# Minibinder design review: a Streptococcus transposase

The target was a transposase from Streptococcus, possibly a single domain of the full protein.

Target sequence: MNSPITSIPGIGSRLGAIILAEIKTIHNFKNPNQLQAFAGLDPAIYQSGQMDNTGHMVKRGSSYLRYALIQAAKLISMYSPHFKAYLRLKISQGKHYNVAVTLVAKKLIRIIYHLLKNNQTFDEAKLR

The starting design was a minibinder of 71 residues.

Starting sequence: SREELRANVRLQRQRFQQALRRYQEAQQRADDDDDDDDGDDDDEDRIEEAYALAQESLQDYGRAIIRLLNN

Backbone model:
């Protein structure tokens, strides 16, 4: 597997393959917010004429992508000092573990967007 | 053949979808049971079993994709 996202700690060949297959092409997404929404990582919100009101994903979002990202978020929180600290911060603020992992996944999908869009490898030193 | 590899990717994605649906349903039933009684042990076993199936099918799906990309 030859993709910039496998340079991310916690994303190996199998998880990376699934993520790439569900994204298909990064050019389907105009900005990181669209990719995050496709991954089902936004709270349910009203959108005109296209949203069902039960809180289901707005578009043909991918529960497969969401699950894969949650697994990746758990792994990167173990291997990346930045994401480990971020997860610990959210837990210390009173968030449940599952919520904190979802917040890690939200940061992660935006990084994935950037790496795929710019064909760059992951660089821990660039994280804030 | 390449078409056989594509068919296997579709099959494994379907199996992954089914496993994920079962996992989500097991989690939802545990939430509903918390409202009415304290049956956590049985719910935890069902969630663990569904999670194991979801993880297995994730690996199978990923493996199928890699095989297709290598051909």
């Amino acid at each position: 597997m030859n993709s910039p996202i496998t340079s991310i700690p916690g994303i190996g060949s199998r998880l990376g393959a699934i993520i790439l297959a569900e994204i298909k092409t990064i050019h389907n997404f105009k900005n990181p917010n669209q990719l995050q929404a496709f991954a089902g990582l936004d709270p349910a919100i009203y959108q005109s004429g296209q949203m069902d009101n039960t809180g289901h994903m707005v578009k043909r979002g991918s529960s497969y992508l969401r699950y894969a990202l949650i697994q990746a978020a758990k792994l990167i929180s173990m291997y990346s000092p930045h994401f480990k600290a971020y997860l610990r911060l959210k837990i210390s603020q009173g968030k449940h573990y599952n919520v904190a992992v979802t917040l890690v996944a939200k940061k992660l999908i935006r990084i994935i967007y950037h790496l795929l869009k710019n064909n760059q490898t992951f660089d821990e030193a660039k994280l804030r | 053949s390449r078409e056989e590899l594509r068919a296997n990717v579709r099959l494994q994605r379907q199996r992954f979808q089914q496993a994920l649906r079962r996992y989500q349903e097991a989690q939802q039933r545990a939430d509903d049971d918390d409202d009415d009684d304290d049956g956590d042990d049985d719910d935890e076993d069902r969630i663990e079993e569904a999670y194991a199936l979801a993880q297995e099918s994730l690996q199978d799906y990923g493996r199928a994709i890699i095989r297709l990309l290598n051909n």

The site was largely helical. One side comprised target S13, R14, L15, A17, I18, A21 and E22, with M1 nearby in a loop. The other comprised target S63, Y64, Y67, A68, Q71 and K74. In the starting design, the binder's first helix lay mainly against target Y64 and Y67, while its second ran from target Q71 across I18 to S13.

All structures and binding outcomes here were predicted by computation, and none came from an experiment. Each mutant was made from, and compared with, the best design so far, called the incumbent. Mutations always refer to binder residues.

## 1. I65H

Introducing I65H gave much looser predicted binding. Binder I65, on the second helix, had rested against target A17, I18 and A21, an entirely nonpolar patch. The histidine mutant could not be placed on the target with confidence, so its contacts were unknown. A flat, polar ring was probably a poor substitute for a branched hydrocarbon on a surface with no side chains to hydrogen-bond to it. The starting design remained the incumbent.

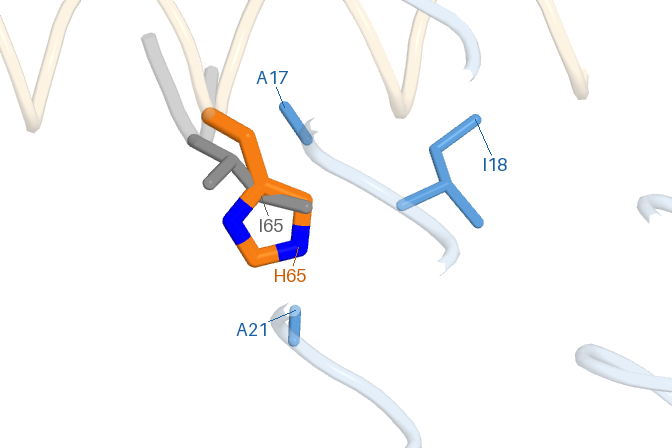
I65H beside target A17, I18 and A21, with the old side chain in gray, the new one in orange and the target's residues in blue. Dashes in these pictures mark polar contacts in a single prediction; some don't hold up in repeat predictions, and the text doesn't count them.

## 2. I65V

I65V merited a look because it was predicted to impair binding. Valine kept the branched, nonpolar character of isoleucine with one carbon fewer, yet it too left no reliable model of the complex. The setback was smaller than with histidine. Together, the two mutants suggested that the patch at target A17, I18 and A21 needed both a hydrophobic partner and enough length to reach it. I65 stayed.

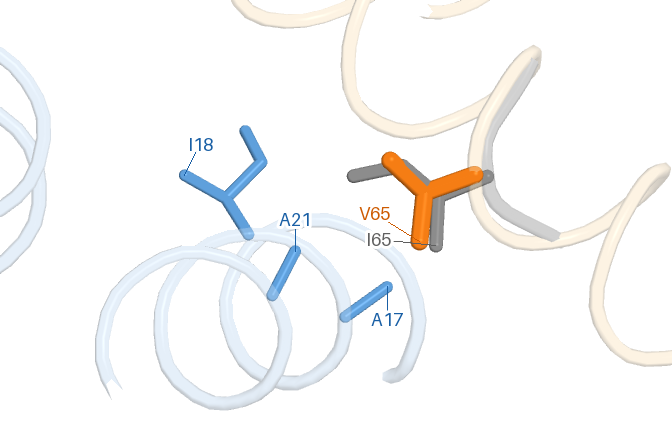
I65V with target A17, I18 and A21.

## 3. R13K+F16Y+Q59G

Taken as a set, R13K+F16Y+Q59G appeared to disfavor binding strongly in the prediction. On the first helix, binder R13 had formed a salt bridge with target E22 and leaned on Y64, while binder F16 lay against target Y64 and Y67. On the second, binder Q59 had hydrogen-bonded to target R14.

No dependable pose emerged. Lysine kept the charge but lacked arginine's broad, flat head, tyrosine added a hydroxyl to an aromatic contact, and glycine removed a hydrogen-bonding side chain. Any of these could have contributed, and none was kept.

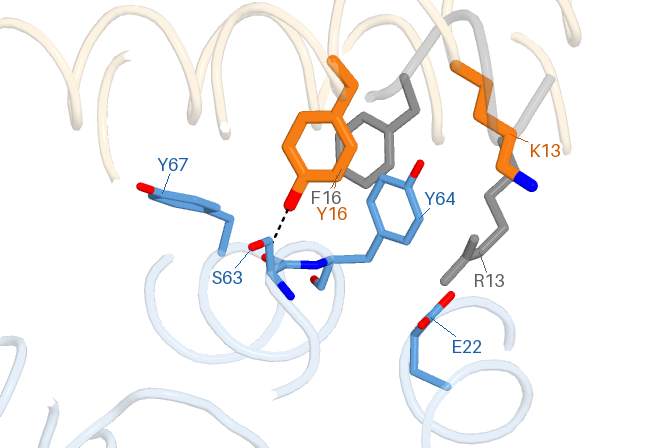
R13K and F16Y with target E22, S63, Y64 and Y67.

## 4. R13A+F16Y+Y23R

The binder was altered by R13A+F16Y+Y23R, and its predicted grip on the target was greatly loosened. Alanine at position 13 could not make the salt bridge to target E22. Arginine at 23 put a flexible, charged chain where a ring had met target Y67. The placement of the binder was again uncertain.

This mutant shared both F16Y and the loss of R13 with the previous one, so the two could not show which mattered more. The incumbent was unchanged.

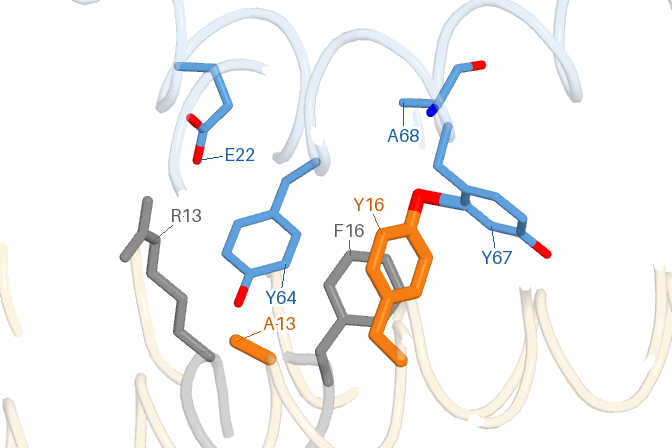
R13A and F16Y with target E22, Y64, Y67 and A68.

## 5. Q55F

As far as predicted binding went, Q55F was detrimental. Binder Q55, on the second helix, had hydrogen-bonded to target Y67. Phenylalanine had no polar group to offer, and the mutant yielded no trustworthy pose. An aromatic ring can pair well with tyrosine, but several binder side chains already surrounded target Y67, and there may have been little room for another ring. Q55 was retained.

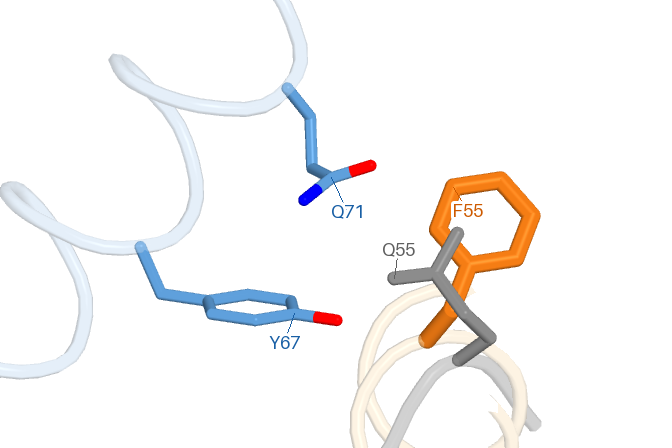
Q55F with target Y67 and Q71.

## 6. Q17G

Introducing Q17G gave much tighter predicted binding. Binder Q17, on the first helix, had lain against target Y64 and hydrogen-bonded to it, whereas glycine only grazed that residue. Elsewhere, binder R63 came into contact with target R14.

These contacts did not readily explain the gain, particularly as glycine usually destabilizes a helix. One possibility was that the glutamine had crowded target Y64, and that removing it let the binder settle better. The Q17G mutant became the incumbent.

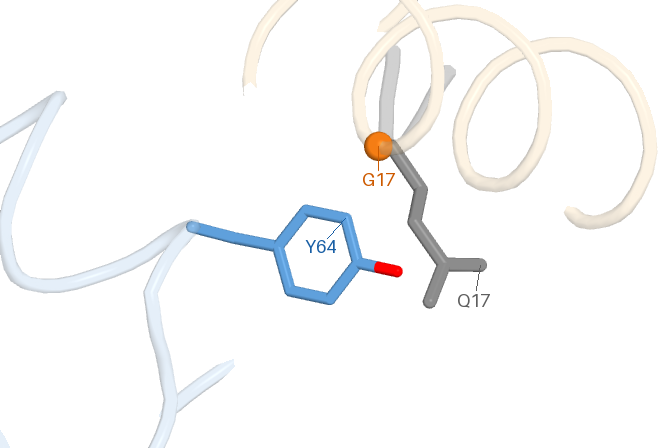
Q17G with target Y64.

## 7. Y23E

Y23E merited a look because it was predicted to weaken binding. The ring of binder Y23 had rested on target Y67, which the glutamate scarcely reached. Nearby, the hydrogen bond to target Q71 passed from binder Y51 to binder Q55. The likeliest reading was that a shorter, charged side chain could not replace the ring's broad surface, and that the exchange of hydrogen bonds did not compensate. The mutation was dropped.

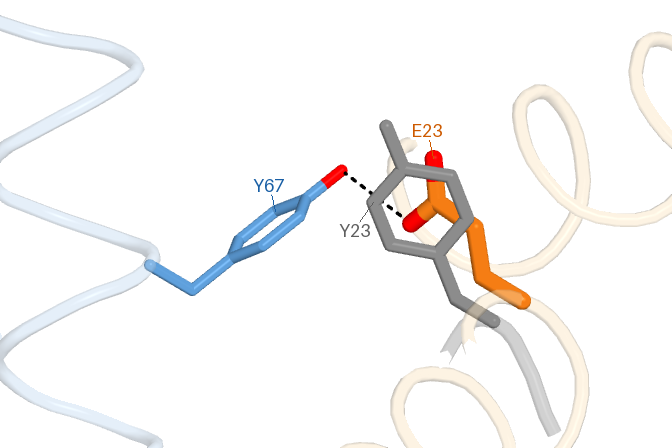
Y23E with target Y67.

## 8. Q55Y

Taken on its own, Q55Y appeared to disfavor binding strongly in the model. In the incumbent, binder Q55 both lay against target Y67 and hydrogen-bonded to it. With tyrosine, only a hydrogen bond involving the backbone remained.

Both aromatic replacements at position 55 had now fared worse than glutamine, although in different backgrounds. Since the polar hydroxyl offered no rescue, the bulk and rigidity of the ring seemed the more likely problem. Q55 stayed.

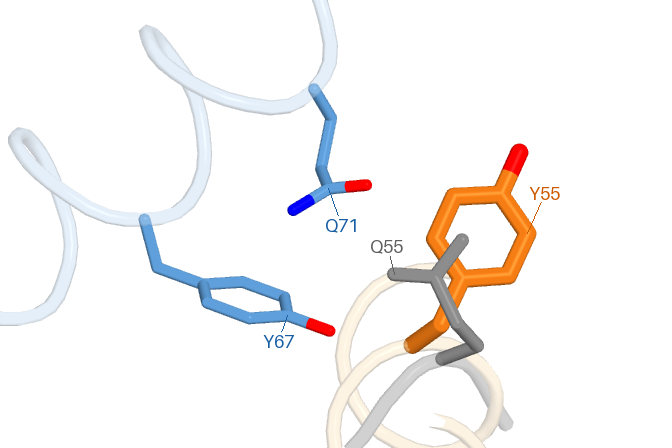
Q55Y with target Y67 and Q71.

## 9. L53I

The binder was altered by L53I, and its predicted grip stayed about as it was. Position 53 belonged to the second helix, but neither leucine nor isoleucine made steady contact with the target. A swap between similar hydrophobic residues away from the interface presumably had little to act on. The incumbent kept L53.

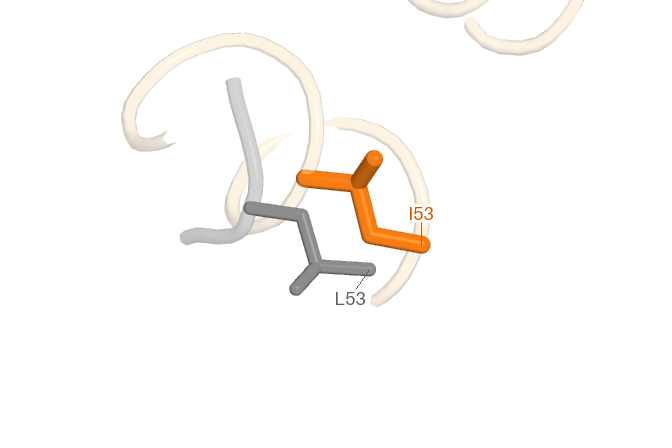
L53I, with no target residue close enough to be drawn.

## 10. F16V+Y51Q+Y61I

For predicted binding, F16V+Y51Q+Y61I was highly detrimental. It removed aromatic rings from both helices. Binder F16 had spanned target Y64 and Y67, binder Y51 had hydrogen-bonded to target Q71, and binder Y61 had covered target I18 while hydrogen-bonding to E22.

The mutant had no credible docked arrangement. Valine offered less surface than phenylalanine, and isoleucine could not supply the hydroxyl of Y61, while glutamine at 51 remained polar but had less reach. The loss could not be assigned to any one mutation, and all were discarded.

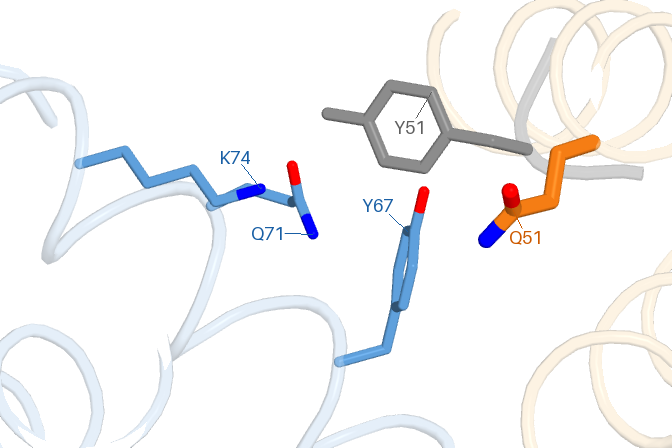
Y51Q, laid onto the earlier design's pose, with target Y67, Q71 and K74.

## 11. L20A+I66K+L69M

Introducing L20A+I66K+L69M left predicted binding roughly steady, although the contacts shifted. Binder L20 had lain against target Y64 and Y67, whereas alanine touched S63 instead. Lysine at 66 kept the isoleucine's contacts with target S13 and R14 and added a hydrogen bond to S13. Methionine at 69 settled against target M1, which leucine had only brushed.

Elsewhere, binder R13 gained a hydrogen bond to target Y64, binder Q24 gained one to target S63, and binder Y23 reached target I70. Binder L58 lost touch with target L15. Gains and losses may have cancelled, or each may have been small. The incumbent stood.

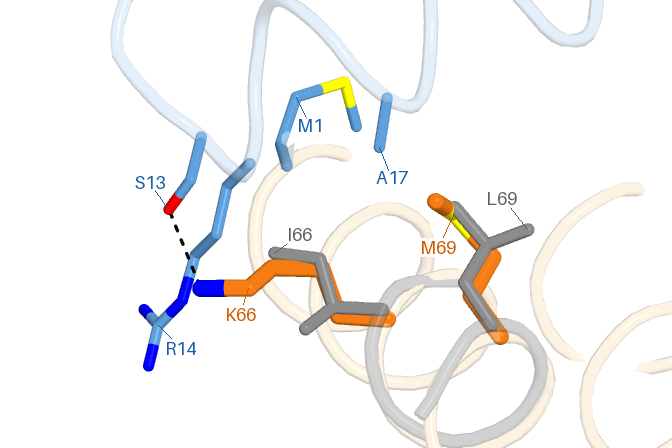
I66K and L69M with target M1, S13, R14 and A17.

## 12. F16E+A54G+Q59S

F16E+A54G+Q59S merited a look because it was predicted to impair binding severely. Glutamate introduced a charge where binder F16 had met target Y64 and Y67. Glycine removed the methyl group that binder A54 had set against target Y67, and serine shortened the side chain that had hydrogen-bonded to target R14.

The binding geometry could not be resolved. Every mutant lacking F16 had fared much worse, which was consistent with an important role for that ring, but each had also carried other mutations. None of this set was carried forward.

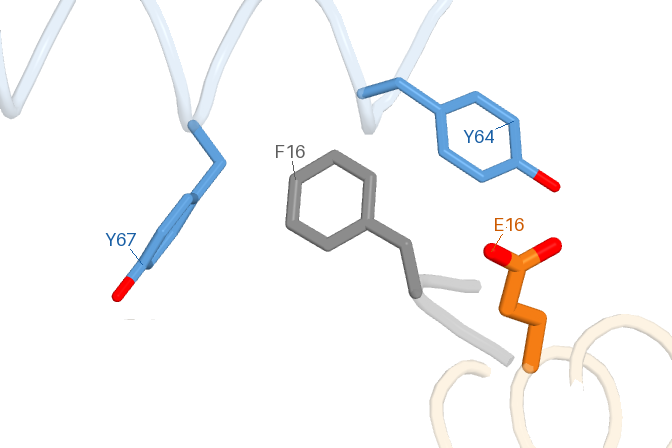
F16E, laid onto the earlier design's pose, with target Y64 and Y67.

## 13. I66V

Taken on its own, I66V appeared binding-neutral in the prediction. Binder I66 had touched target S13 and R14, and valine kept only the contact with S13. The same shortening had been costly one residue earlier, at position 65. The difference probably lay in the partners, since position 65 faced a nonpolar patch and position 66 faced polar residues near the edge of the site. The incumbent was unchanged.

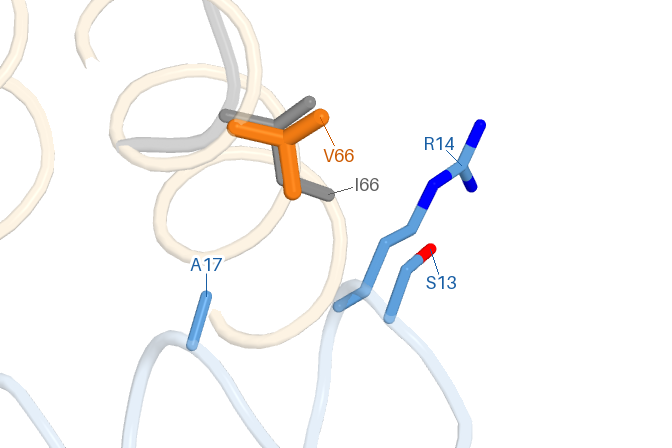
I66V with target S13, R14 and A17.

## 14. Y51D+L58M+I66V

The binder was altered by Y51D+L58M+I66V, and its predicted grip was tightened. Binder Y51 had hydrogen-bonded to target Q71, whereas aspartate bonded to target Y67, partly through the backbone. Methionine at 58 kept the leucine's contacts with target L15, I18 and Y67 and extended to A68 and Q71. Valine at 66 touched both target S13 and R14. Elsewhere, binder L20 reached target S63, and the hydrogen bond from binder Q55 to target Y67 gave way to one involving the backbone.

Because I66V alone had been neutral, the gain probably came from Y51D, L58M or the combination. The flexible methionine may have filled the space between the target's helices better, and the aspartate may have helped secure target Y67, but neither was tested alone. This mutant, which retained Q17G, became the incumbent.

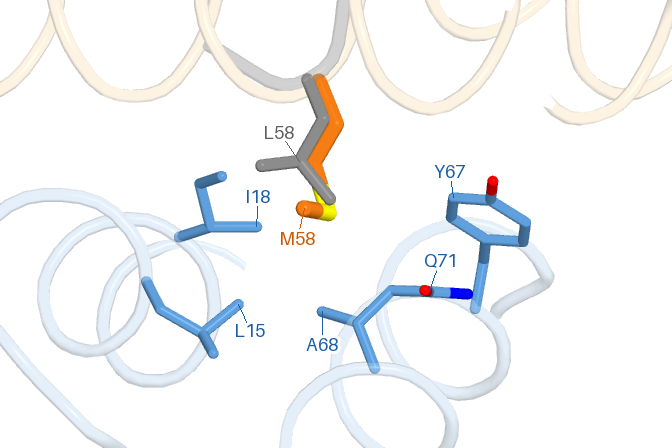
L58M with target L15, I18, Y67, A68 and Q71.

## 15. Y23F

As far as predicted binding went, Y23F was neutral. Phenylalanine rested on target Y67 as the tyrosine had. Set beside the loss with glutamate, this suggested that the ring was the useful part of binder Y23 and that its hydroxyl was dispensable. With no clear gain, Y23 stayed.

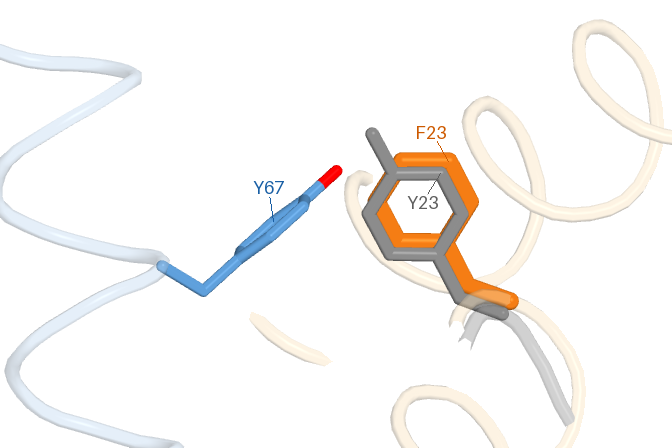
Y23F with target Y67.

## 16. R63Q

Introducing R63Q left predicted binding about the same. Binder R63, on the second helix, had lain against target R14, bringing like charges together. Glutamine kept the contact and replaced that pairing with a hydrogen bond. The chemistry looked more favorable, but water may already have screened the charges, and arginines can stack despite their repulsion. The incumbent kept R63.

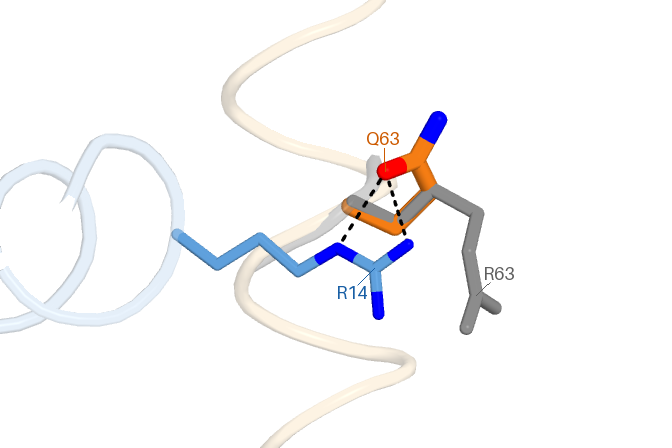
R63Q with target R14.

## The best design

The best design was mutant 14, which differed from the start by Q17G+Y51D+L58M+I66V. It was predicted to bind far better than the starting design, and its interface was modelled with confidence.

Final sequence: SREELRANVRLQRQRFGQALRRYQEAQQRADDDDDDDDGDDDDEDRIEEADALAQESMQDYGRAIVRLLNN

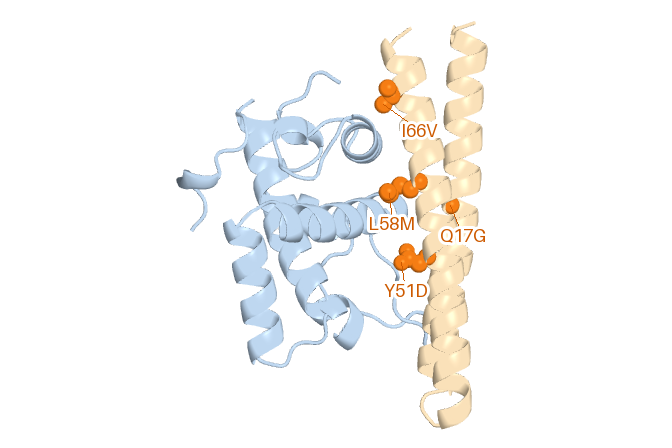
The whole final complex, with the target in pale blue, the binder in pale orange and the side chains that differ from the start as orange spheres.

## What this target wants

The predictions favored a binder that enclosed target Y64 and Y67 and covered the nonpolar surface around target I18. On the binder's first helix, that meant an aromatic ring at 23, either tyrosine or phenylalanine, and glycine in place of glutamine at 17. Binder F16 against the target tyrosines and R13 paired with target E22 looked worth preserving, although neither was changed alone. Binder L20 also lay against the tyrosines, but alanine was tolerated there in one combination.

On the second helix, the predictions favored isoleucine at 65 against target A17 and I18, and glutamine at 55 beside target Y67. Aspartate at 51 and methionine at 58 were favored as part of a set. Binder Y61 offered both a ring for target I18 and a hydroxyl for target E22, though its individual contribution was not isolated. Positions 53, 63 and 66 tolerated the conservative or polar replacements tried.

The predictions argued against a shorter or polar residue at 65, an aromatic ring at 55 and an acidic residue at 23. They also cautioned against judging a design by its hydrogen bonds alone: adding one at position 63 made no clear difference, while the largest predicted gain came from removing a side chain that had made one.